# Refining a minibinder against an Ogataea protein

The target was a putative secreted protein from Ogataea, possibly just one domain of it. Its binding site combined a short strand, a helix and surrounding loops.

Target sequence: MFNSCIRSAFKRSFSALTVQNPPEVILSPPRGHNSLLMISTASQLEASIDGLIKLNKSIPSLQLVYFCVDSILNSRDAVSECWFEDKMILQACKKFEPSKDKSTPQSGTVELELTGCDIVLPLAHTMFQNTLPATCFFVDNENPHNWKNLSLLRVQLPYIKSSHFNYYNCLVELPLEKDPAQEYIVTEHEGNMIKTINMVPASQYLIENEHVQKSKNALFFKLYNGTQTPDYMESYHRITVGGLGWGEKQGYLVLDQNVGSLDHKKLRLYQHRPETAVHYDRNKKSLVLECSTEQQNYRPAGSKTPIVSNQIGLGSEAGFKLNDVWHTSQGEVVQIQVT

Starting 94-residue minibinder: MKSKLRFILNGSKLRVEVDGEVYEFDVSDPEEFERFKDLLAEVMSKDLGLPLVVDDVMPPEKVVINGEEVTNGVFRLKSGNRYIRHLIIRFEKE

Modelled complex:
């Protein structure tokens, strides 16, 4: 009898819950839990902070970490709670530094470490109508004021082990030319500019592509060197259209972000299809990363408040990094099953 | 000197005060709601020094904060195709 109690005392657990469109935030700590990771969208920021302040006053020993993200589980109005029996390990805290260049907006970043993967996610940059920016990390429960100034927080999550990765996106492959067996290779580039593909000016592959001409949807190149990788390690790089795609830089295509070396890279063309629905497996305990979309909006007042057990979400309009790969196309999702 | 803003919402009638100047909108009319977002874009562009467009993420809705029912809206500020930040607005009652 007593030995079974000892085994239970060494078992560490966590619980996860997401509430969509909550009319208010009510925090009820599970028995025996010593830390909370709380995540909310901007619409729930003020209510979440209020709830955390009350919780800190009633349970001063409880470790609280909070951050604001752009979306949660395909919703712009939600709160995720993750409760742990042990404290999280907080690392690499930085505060916002005053910047002499006020024209460049800055947002905070969270780095999450769990067994089997590392996650980097740019946080929502929010302000109230008085124009003060607020990117919130609740790192020190004795000094809650300090966490609102953090530009970086690295958090190691206890007892979470990744097991399976399910990858989804809103991209459909388009043929570059009539011959689908032909490989298409970057033959001339400068930084993130592709000048020629198979010795042909790069823009001709889009101008002469009838599938591209039928739609105005965003276009992406998948870059690879022939090595097979799991789907969640593949990266797609947006082809910039704003004055840089076709007309003004004749022959060139420009990618939206630093892609590293383009030497010897092979290409496949993809088109964004925002109407594609992404379906999570809602019965699996998971952490869901998403590149937030314009399609996910607030639900009307009067809707029932959906509760998603065993899932928490992290969404950014800037995308997210999973291990060494950035995912930046709108609608990309990685569902990380955890144990 | 940043603009002084107040947002007063009674039913569907929105009054926006910008440095003492008053603008009125019927937010139940989609065209007038777009005009409100255009005014907000103009004010925020001046305050932030960037050409901005404003989208709503959450139109004015009632939420409960610290036991009180308040009306908040959440708006997204963009410059070109770049997301800049969210703006959270508290709408007052008369």
């Amino acid at each position: 009898m007593f030995n079974s109690c000892i085994r239970s005392a060494f078992k560490r657990s966590f619980s996860a819950l997401t509430v969509q469109n909550p009319p208010e935030v009510i925090l009820s700590p599970p028995r025996g839990h010593n830390s909370l990771l709380m995540i909310s969208t901007a619409s729930q920021l003020e209510a979440s902070i209020d709830g955390l302040i009350k919780l800190n006053k009633s349970i001063p020993s409880l470790q609280l970490v909070y951050f604001c993200v752009d979306s949660i589980l395909n919703s712009r109005d939600a709160v995720s709670e993750c409760w742990f029996e042990d404290k999280m390990i907080l690392q690499a805290c930085k505060k916002f530094e005053p910047s002499k260049d006020k024209s460049t907006p800055q947002s905070g970043t969270v780095e999450l470490e769990l067994t089997g993967c590392d996650i980097v996610l740019p946080l929502a940059h929010t302000m109230f109508q008085n124009t003060l920016p607020a990117t919130c990390f609740f790192v020190d429960n004795e000094n809650p004021h300090n966490w609102k100034n953090l530009s970086l927080l690295r958090v190691q999550l206890p007892y979470i082990k990744s097991s399976h990765f399910n990858y989804y996106n809103c991209l459909v492959e388009l043929p570059l030319e009539k011959d689908p067996a032909q490989e298409y290779i970057v033959t001339e580039h400068e930084g993130n500019m592709i000048k020629t593909i198979n010795m042909v000016p790069a823009s001709q592959y889009l101008i002469e592509n009838e599938h591209v001409q039928k739609s105005k949807n965003a276009l992406f190149f998948k870059l690879y060197n022939g090595t097979q990788t799991p789907d969640y390690m593949e990266s797609y790089h947006r082809i910039t259209v704003g004055g840089l795609g076709w007309g003004e830089k004749q022959g060139y295509l420009v990618l939206d972000q630093n892609v590293g070396s383009l030497d010897h890279k092979k290409l496949r063309l993809y088109q964004h299809r925002p109407e594609t629905a992404v379906h999570y497996d809602r019965n699996k305990k998971s952490l869901v990363l998403e590149c937030s979309t314009e399609q996910q909006n607030y639900r009307p007042a009067g809707s029932k408040t959906p509760i998603v057990s065993n899932q928490i979400g992290l969404g950014s309009e800037a995308g997210f990094k999973l291990n060494d790969v950035w995912h930046t196309s709108q609608g990309e999702v990685v569902q990380i099953q955890v144990t | 000197m940043k603009s002084k803003l107040r947002f007063i919402l009674n039913g569907s009638k929105l009054r926006v005060e910008v440095d003492g100047e008053v603008y009125e909108f019927d937010v139940s009319d989609p065209e007038e709601f777009e005009r409100f977002k255009d005014l907000l874009a103009e004010v925020m562009s001046k305050d932030l020094g960037l050409p901005l467009v404003v989208d709503d993420v959450m139109p004015p809705e009632k939420v409960v904060i610290n036991g009180e029912e308040v009306t908040n809206g959440v708006f997204r500020l963009k410059s070109g195709n770049r997301y800049i930040r969210h703006l959270i607005i508290r709408f007052e009652k008369e």

Each step made one or more replacements in the template, the best design so far. All structures and outcomes here were predicted rather than measured, so real binding may differ.

## Step 1: I to L at position 88

The binder's I88 rested against target A42 and F128, and its backbone hydrogen-bonded to target M127 and Q129. I'd call this replacement a loser for predicted binding. Leucine kept the backbone bonds and F128 but lost A42, suggesting that side-chain shape mattered as well as hydrophobicity.

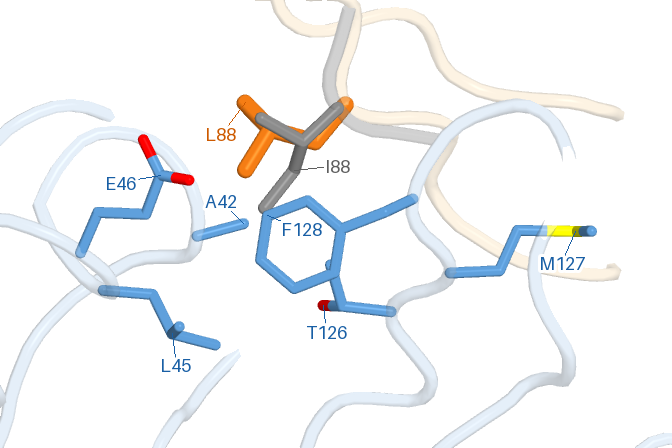
I to L at position 88 near target A42 and F128, with the old side chain gray, the new one orange and target residues blue. In every panel, a dashed line is a polar contact in that particular model; the discussion ignores those that don't recur across predictions.

## Step 2: I to K at position 88

The template still had I88 against target A42 and F128. Per the model, binding with lysine fell sharply. No reliable binding mode emerged, probably because a charge suited these nonpolar neighbors poorly.

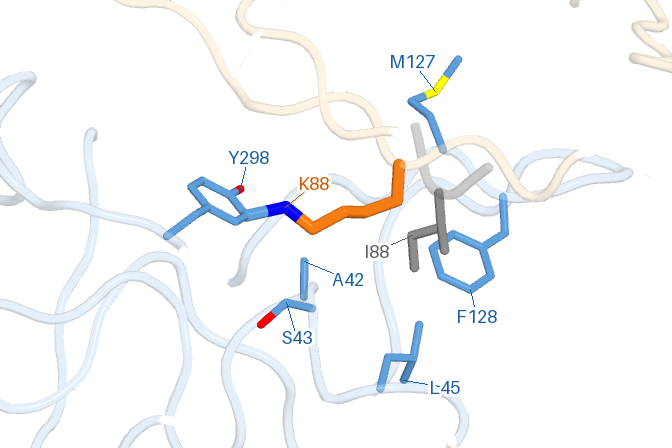
I to K at position 88, with target A42, L45 and F128.

## Step 3: I to A at position 65

The binder's I65 lay against E46 and A47 on the target helix. The change to alanine seemed to hurt predicted binding. The binder's placement became uncertain, perhaps because a methyl group covered too little of the helix.

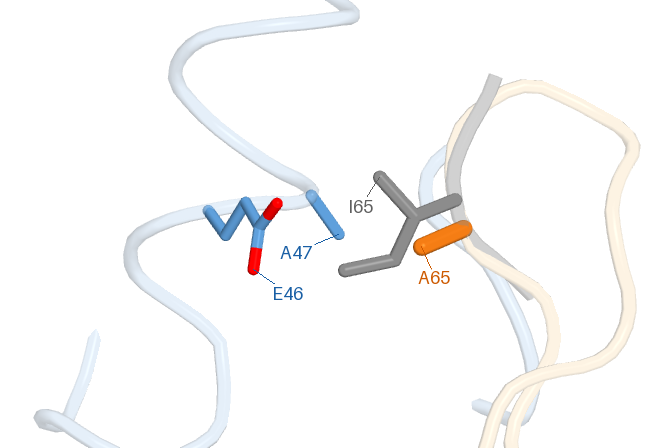
I to A at position 65, overlaid beside target E46 and A47.

## Step 4: G to V at position 67

G67, in a binder loop, only grazed target K54. I'd rate valine a heavy loser for modelled binding. The complex could not be placed confidently. So faint a contact did not explain that, but the loop may have needed backbone angles that glycine adopts more easily.

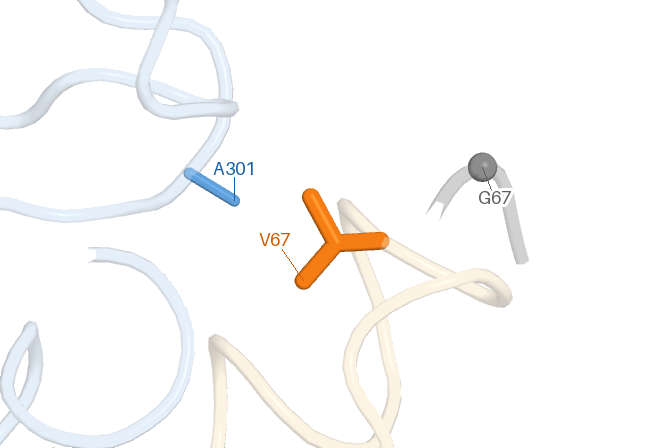
G to V at position 67, overlaid near target A301.

## Step 5: V to A at position 57

The binder's V57 leaned on target R76. Computed binding moved upward with alanine, and this design became the template.

A57 merely brushed target Y298, but binder D56 gained contact with target N297 and a hydrogen bond to the Y298 backbone, while binder L48 reached target M127. Binder E61 and V64 lost contacts. The smaller side chain may have let the binder settle differently.

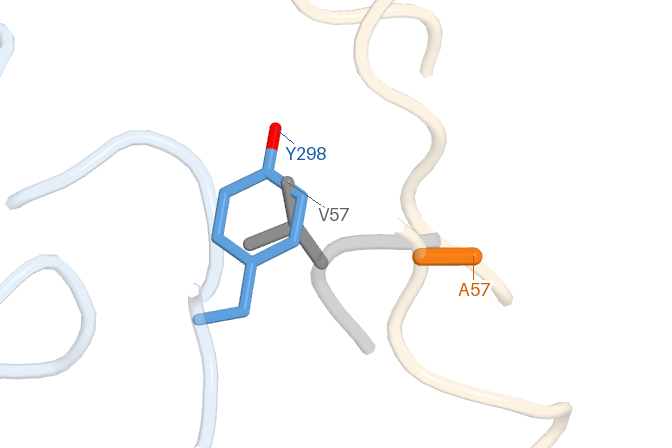
V to A at position 57, overlaid beside target Y298.

## Step 6: I to N at position 84

The binder's I84 sat against target E317. Asparagine appeared to do serious harm to predicted binding. No dependable arrangement was found, possibly because this strand position needed a nonpolar, strand-favoring residue.

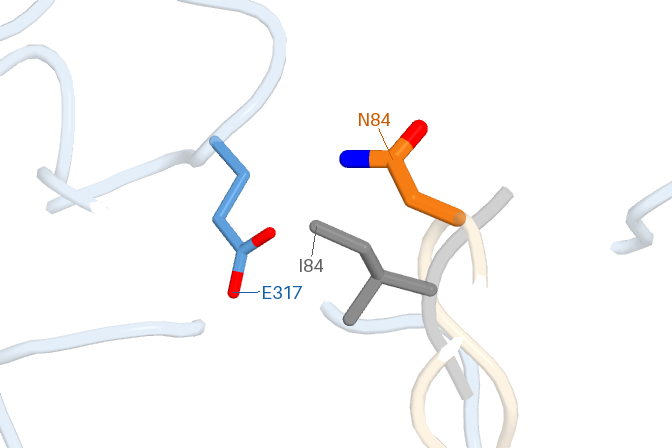
I to N at position 84, overlaid beside target E317.

## Step 7: N to R at position 72, H to S at 86, R to D at 90

Binder N72 hydrogen-bonded to target E46, and binder R90 formed a salt bridge with it. Binder H86 touched target A42, hydrogen-bonded to D70 and Y298, and paired its backbone with H125 and M127.

I'd call the trio a major loser for predicted binding. It yielded no trustworthy complex. Serine was probably too short for histidine's bonds, and aspartate could have repelled target E46, but neither effect was isolated.

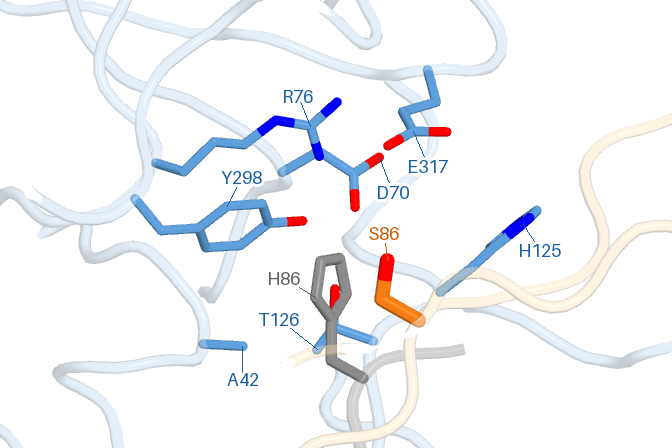
H to S at position 86, with target A42, D70 and Y298.

## Step 8: I to K at position 84

The template retained I84 against target E317. Per the model, lysine sent binding steeply downward. The binder had no convincing placement despite the opposite charges. As with asparagine, losing a branched, nonpolar side chain may have been the cost.

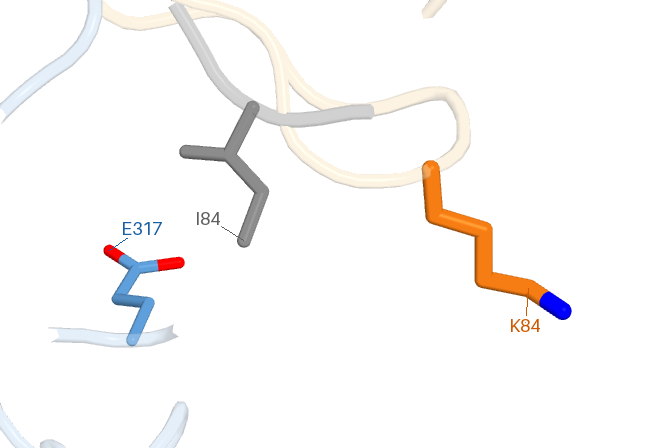
I to K at position 84, overlaid beside target E317.

## Step 9: V to T at position 64, Y to W at 83, L to I at 87

Binder V64 skimmed target D50, Y83 lay on target P105, and L87 contacted target M127 and F128. Together, the replacements seemed to weaken predicted binding.

T64 made no stable contact, W83 only grazed P105, and I87 lost F128. Binder L48 also left target M127, and binder I88 lost its backbone bond to target Q129. Several small packing losses may have added up.

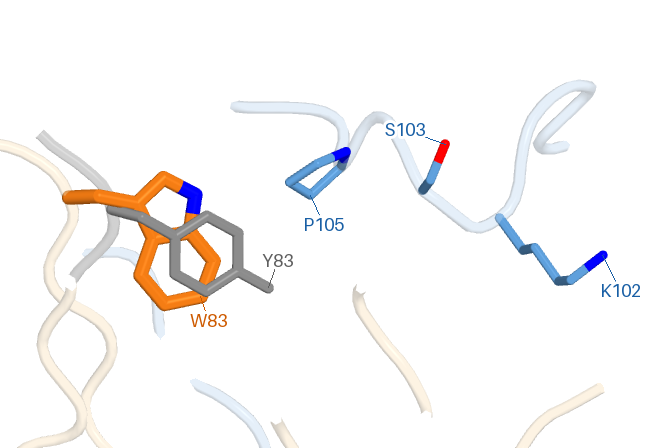
Y to W at position 83, with target K102, S103 and P105.

## Step 10: M to Y at position 58, R to Y at 76, R to T at 90

Binder M58 nestled among target S43, D77, Y298 and R299. Binder R76, though close to the like-charged target R76, touched target Y298 and hydrogen-bonded to the backbone of target E294 and Q296. Binder R90 paired with target E46.

I'd judge this set a big loser for modelled binding. No confident complex resulted. Removing the arginines' polar bonds or crowding the site with rings could each have contributed.

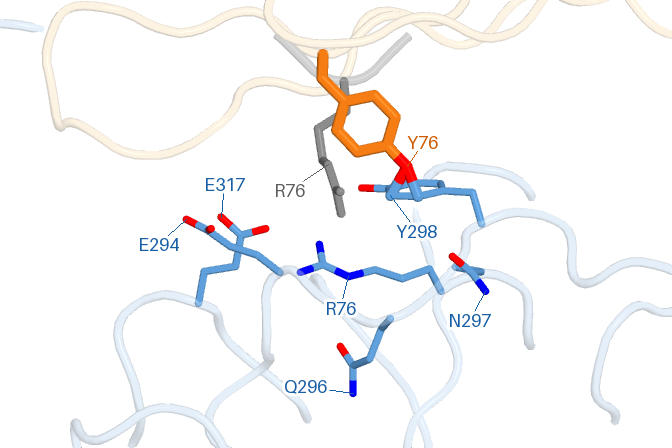
R to Y at binder position 76, with target R76, E294, Q296 and Y298.

## Step 11: L to R at position 5, M to I at 44, R to E at 85

Binder L5 and M44 made only glancing contact with target Q129 and M127, respectively. Binder R85 lay against target P105, H125 and M127. Predicted binding rose, and all three replacements entered the template.

R5 hydrogen-bonded to the backbone of target Q129 and, through its own backbone, to target N130. I44 packed against target M127, while E85 gave up P105 but bonded to the M127 backbone. Binder I89 gained contact with target Q129, though I88 lost its backbone bond there. A closer grip on this stretch probably helped, but no single replacement could take the credit.

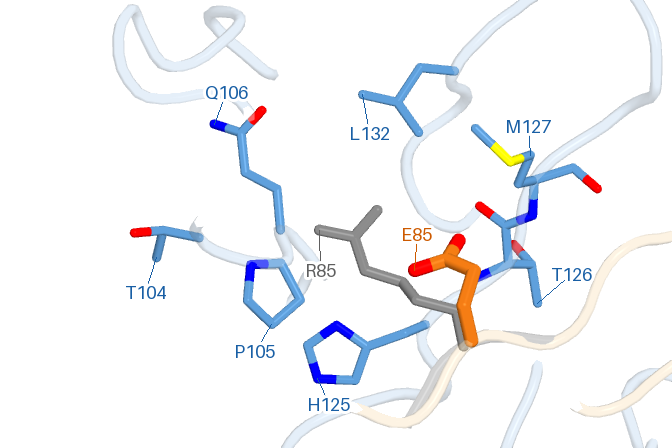
R to E at position 85, with target P105, H125 and M127.

## Step 12: L to F at position 50, V to D at 64, L to E at 87

Binder L50 lightly touched target S103, V64 brushed target P23 and E24, and L87 rested on target M127. The combination looked harmful to computed binding.

F50 packed against target K102 and S103, but D64 put a negative charge near target E24, and E87 hardly reached M127. Binder R5, F7 and I44 also lost contacts with target Q129 or M127. Repulsion and lost packing plausibly outweighed the gains.

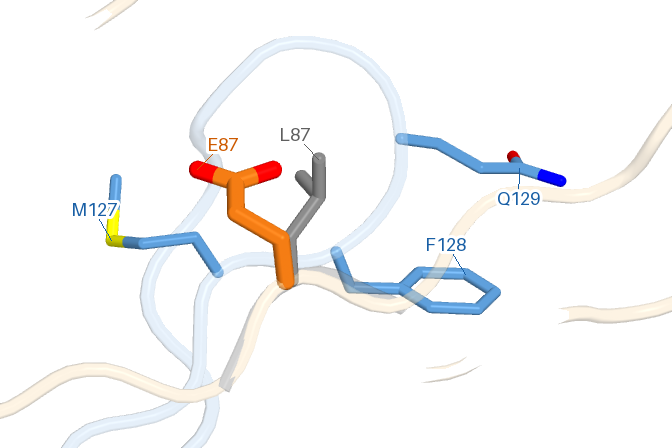
L to E at position 87, with target M127, F128 and Q129.

## Step 13: I to T at position 44, M to Q at 58, F to L at 75

Binder I44 contacted target M127, M58 lay among target S43, D77, Y298 and R299, and F75 skimmed target Y298. I'd call these replacements a severe loser for predicted binding.

The binder shifted. T44 and L75 kept their predecessors' contacts, but Q58 retained only Y298, and binder R5 and I89 lost their hold around target Q129. Poorer packing at 58 or a disturbed binder core may have been responsible.

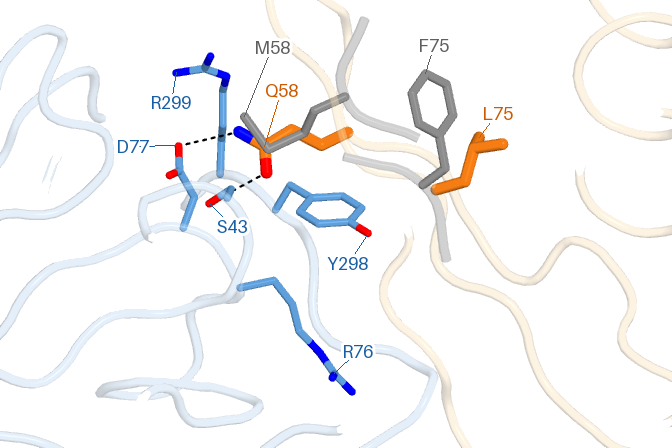
M to Q at position 58 and F to L at 75, with target S43, D77, Y298 and R299.

## Step 14: A to K at position 57, E to I at 85, I to Y at 88

Binder A57 grazed target Y298, E85 contacted target H125 and M127, and I88 fitted against target L45 and F128. Per the model, binding dropped far below the template's. The binder's position became unreliable. Added bulk at 57 or 88 was a plausible cause, as was losing E85's bond to the target M127 backbone.

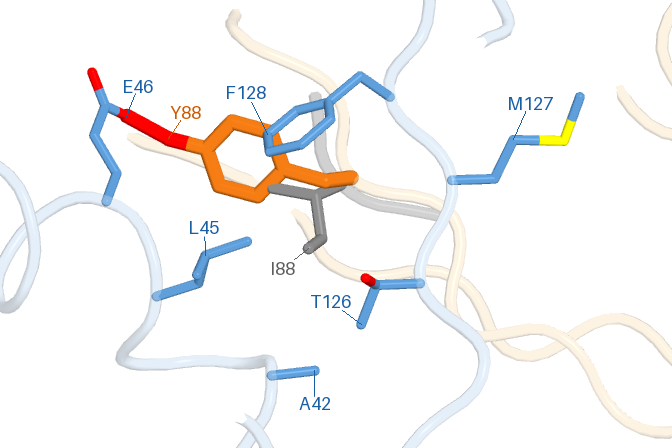
I to Y at position 88, with target A42, L45 and F128.

## Step 15: N to Q at position 72

In this template, binder N72 scarcely reached target E46. Glutamine seemed to help predicted binding and was kept. Q72 hydrogen-bonded to the backbone of target S43, although binder M58 lost target D77. The extra methylene probably brought the amide within reach.

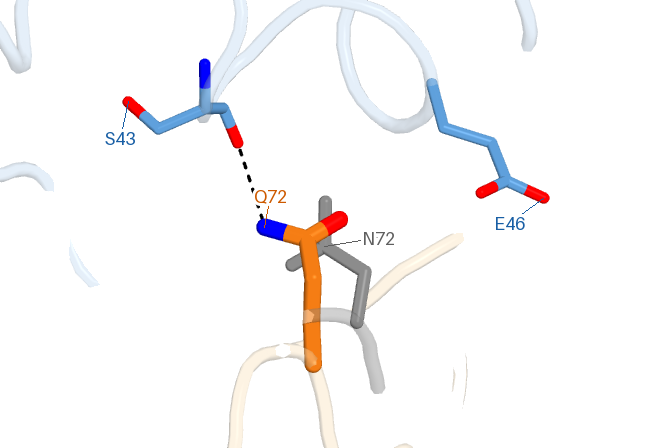
N to Q at position 72, with target S43 and E46.

## Step 16: H to F at position 86

Binder H86 touched target A42 and hydrogen-bonded to target D70 and Y298. I'd call phenylalanine a substantial loser for modelled binding.

F86 preserved the backbone pairing and packed against target A42, A124 and Y298, but its ring could not make histidine's hydrogen bonds. Binder L48, E85 and L87 also lost contacts. Like the serine-containing variant, this suggested that the pocket needed a polar ring.

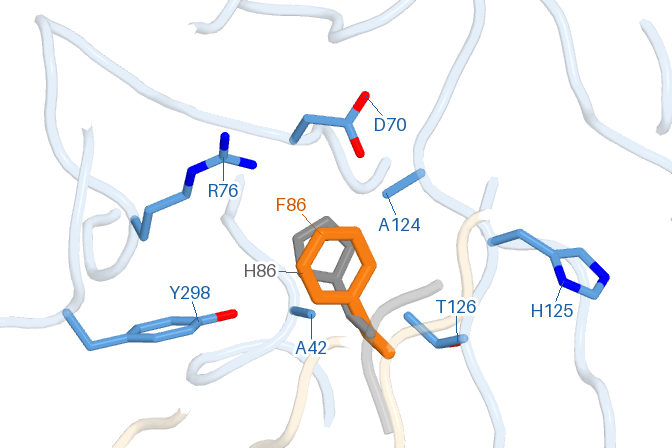
H to F at position 86, with target A42, D70, A124 and Y298.

## Step 17: I to F at position 89

Binder I89 lay against target Q129. Computed binding moved downward with phenylalanine. F89 still touched Q129, and some packing appeared elsewhere, but binder R5 lost its bonds to target Q129 and N130, and F7 lost Q129. The larger ring may have displaced these neighbors.

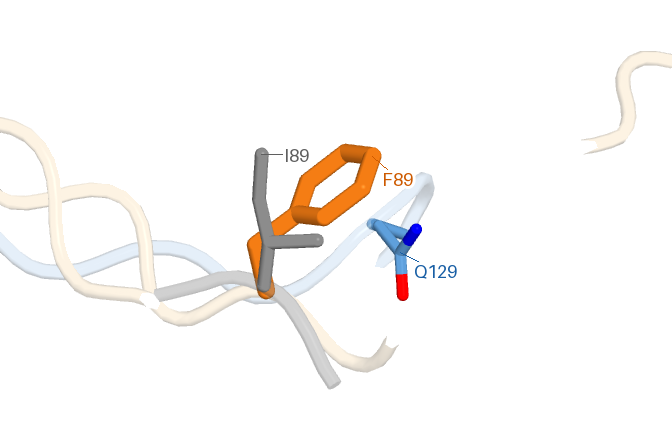
I to F at position 89, with target Q129.

## What the target wanted from a binder

The best design came from step 15 and carried R5, I44, A57, Q72 and E85. Its complex was confidently modelled, and its predicted binding was far better than the starting design's.

Final sequence: MKSKRRFILNGSKLRVEVDGEVYEFDVSDPEEFERFKDLLAEVISKDLGLPLVVDDAMPPEKVVINGEEVTQGVFRLKSGNRYIEHLIIRFEKE

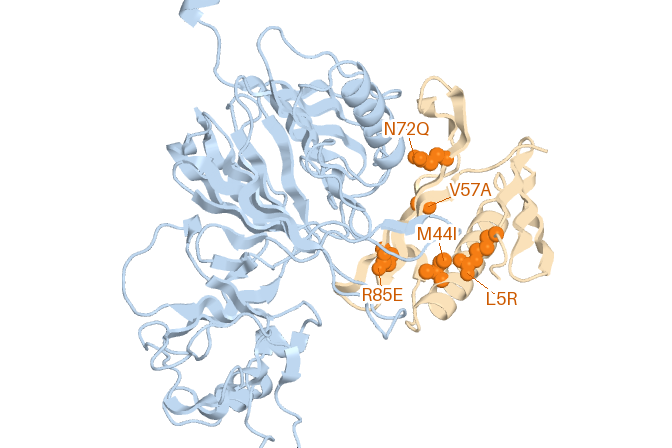
The final complex, with the target pale blue, the binder pale orange and the replaced side chains as orange spheres.

The predictions favored a binder strand pairing with the target backbone at H125 and M127. Along it, histidine at 86 bonded to target D70 and Y298, isoleucine at 88 fitted against target A42, L45 and F128, and isoleucine also suited 84 and 89. Elsewhere on the binder, they favored a small residue at 57, a sizable nonpolar one at 65, glycine at 67 and glutamine at 72.

R5, I44 and E85 were supported only as a group. Binder M58, R76 and L87, and R90 with its salt bridge to target E46, also held the interface but were never tested singly.

The predictions argued against lysine or asparagine at 84, lysine or even leucine at 88, and phenylalanine at 86 or 89. More tentatively, they disfavored acidic side chains facing target E24 or E46.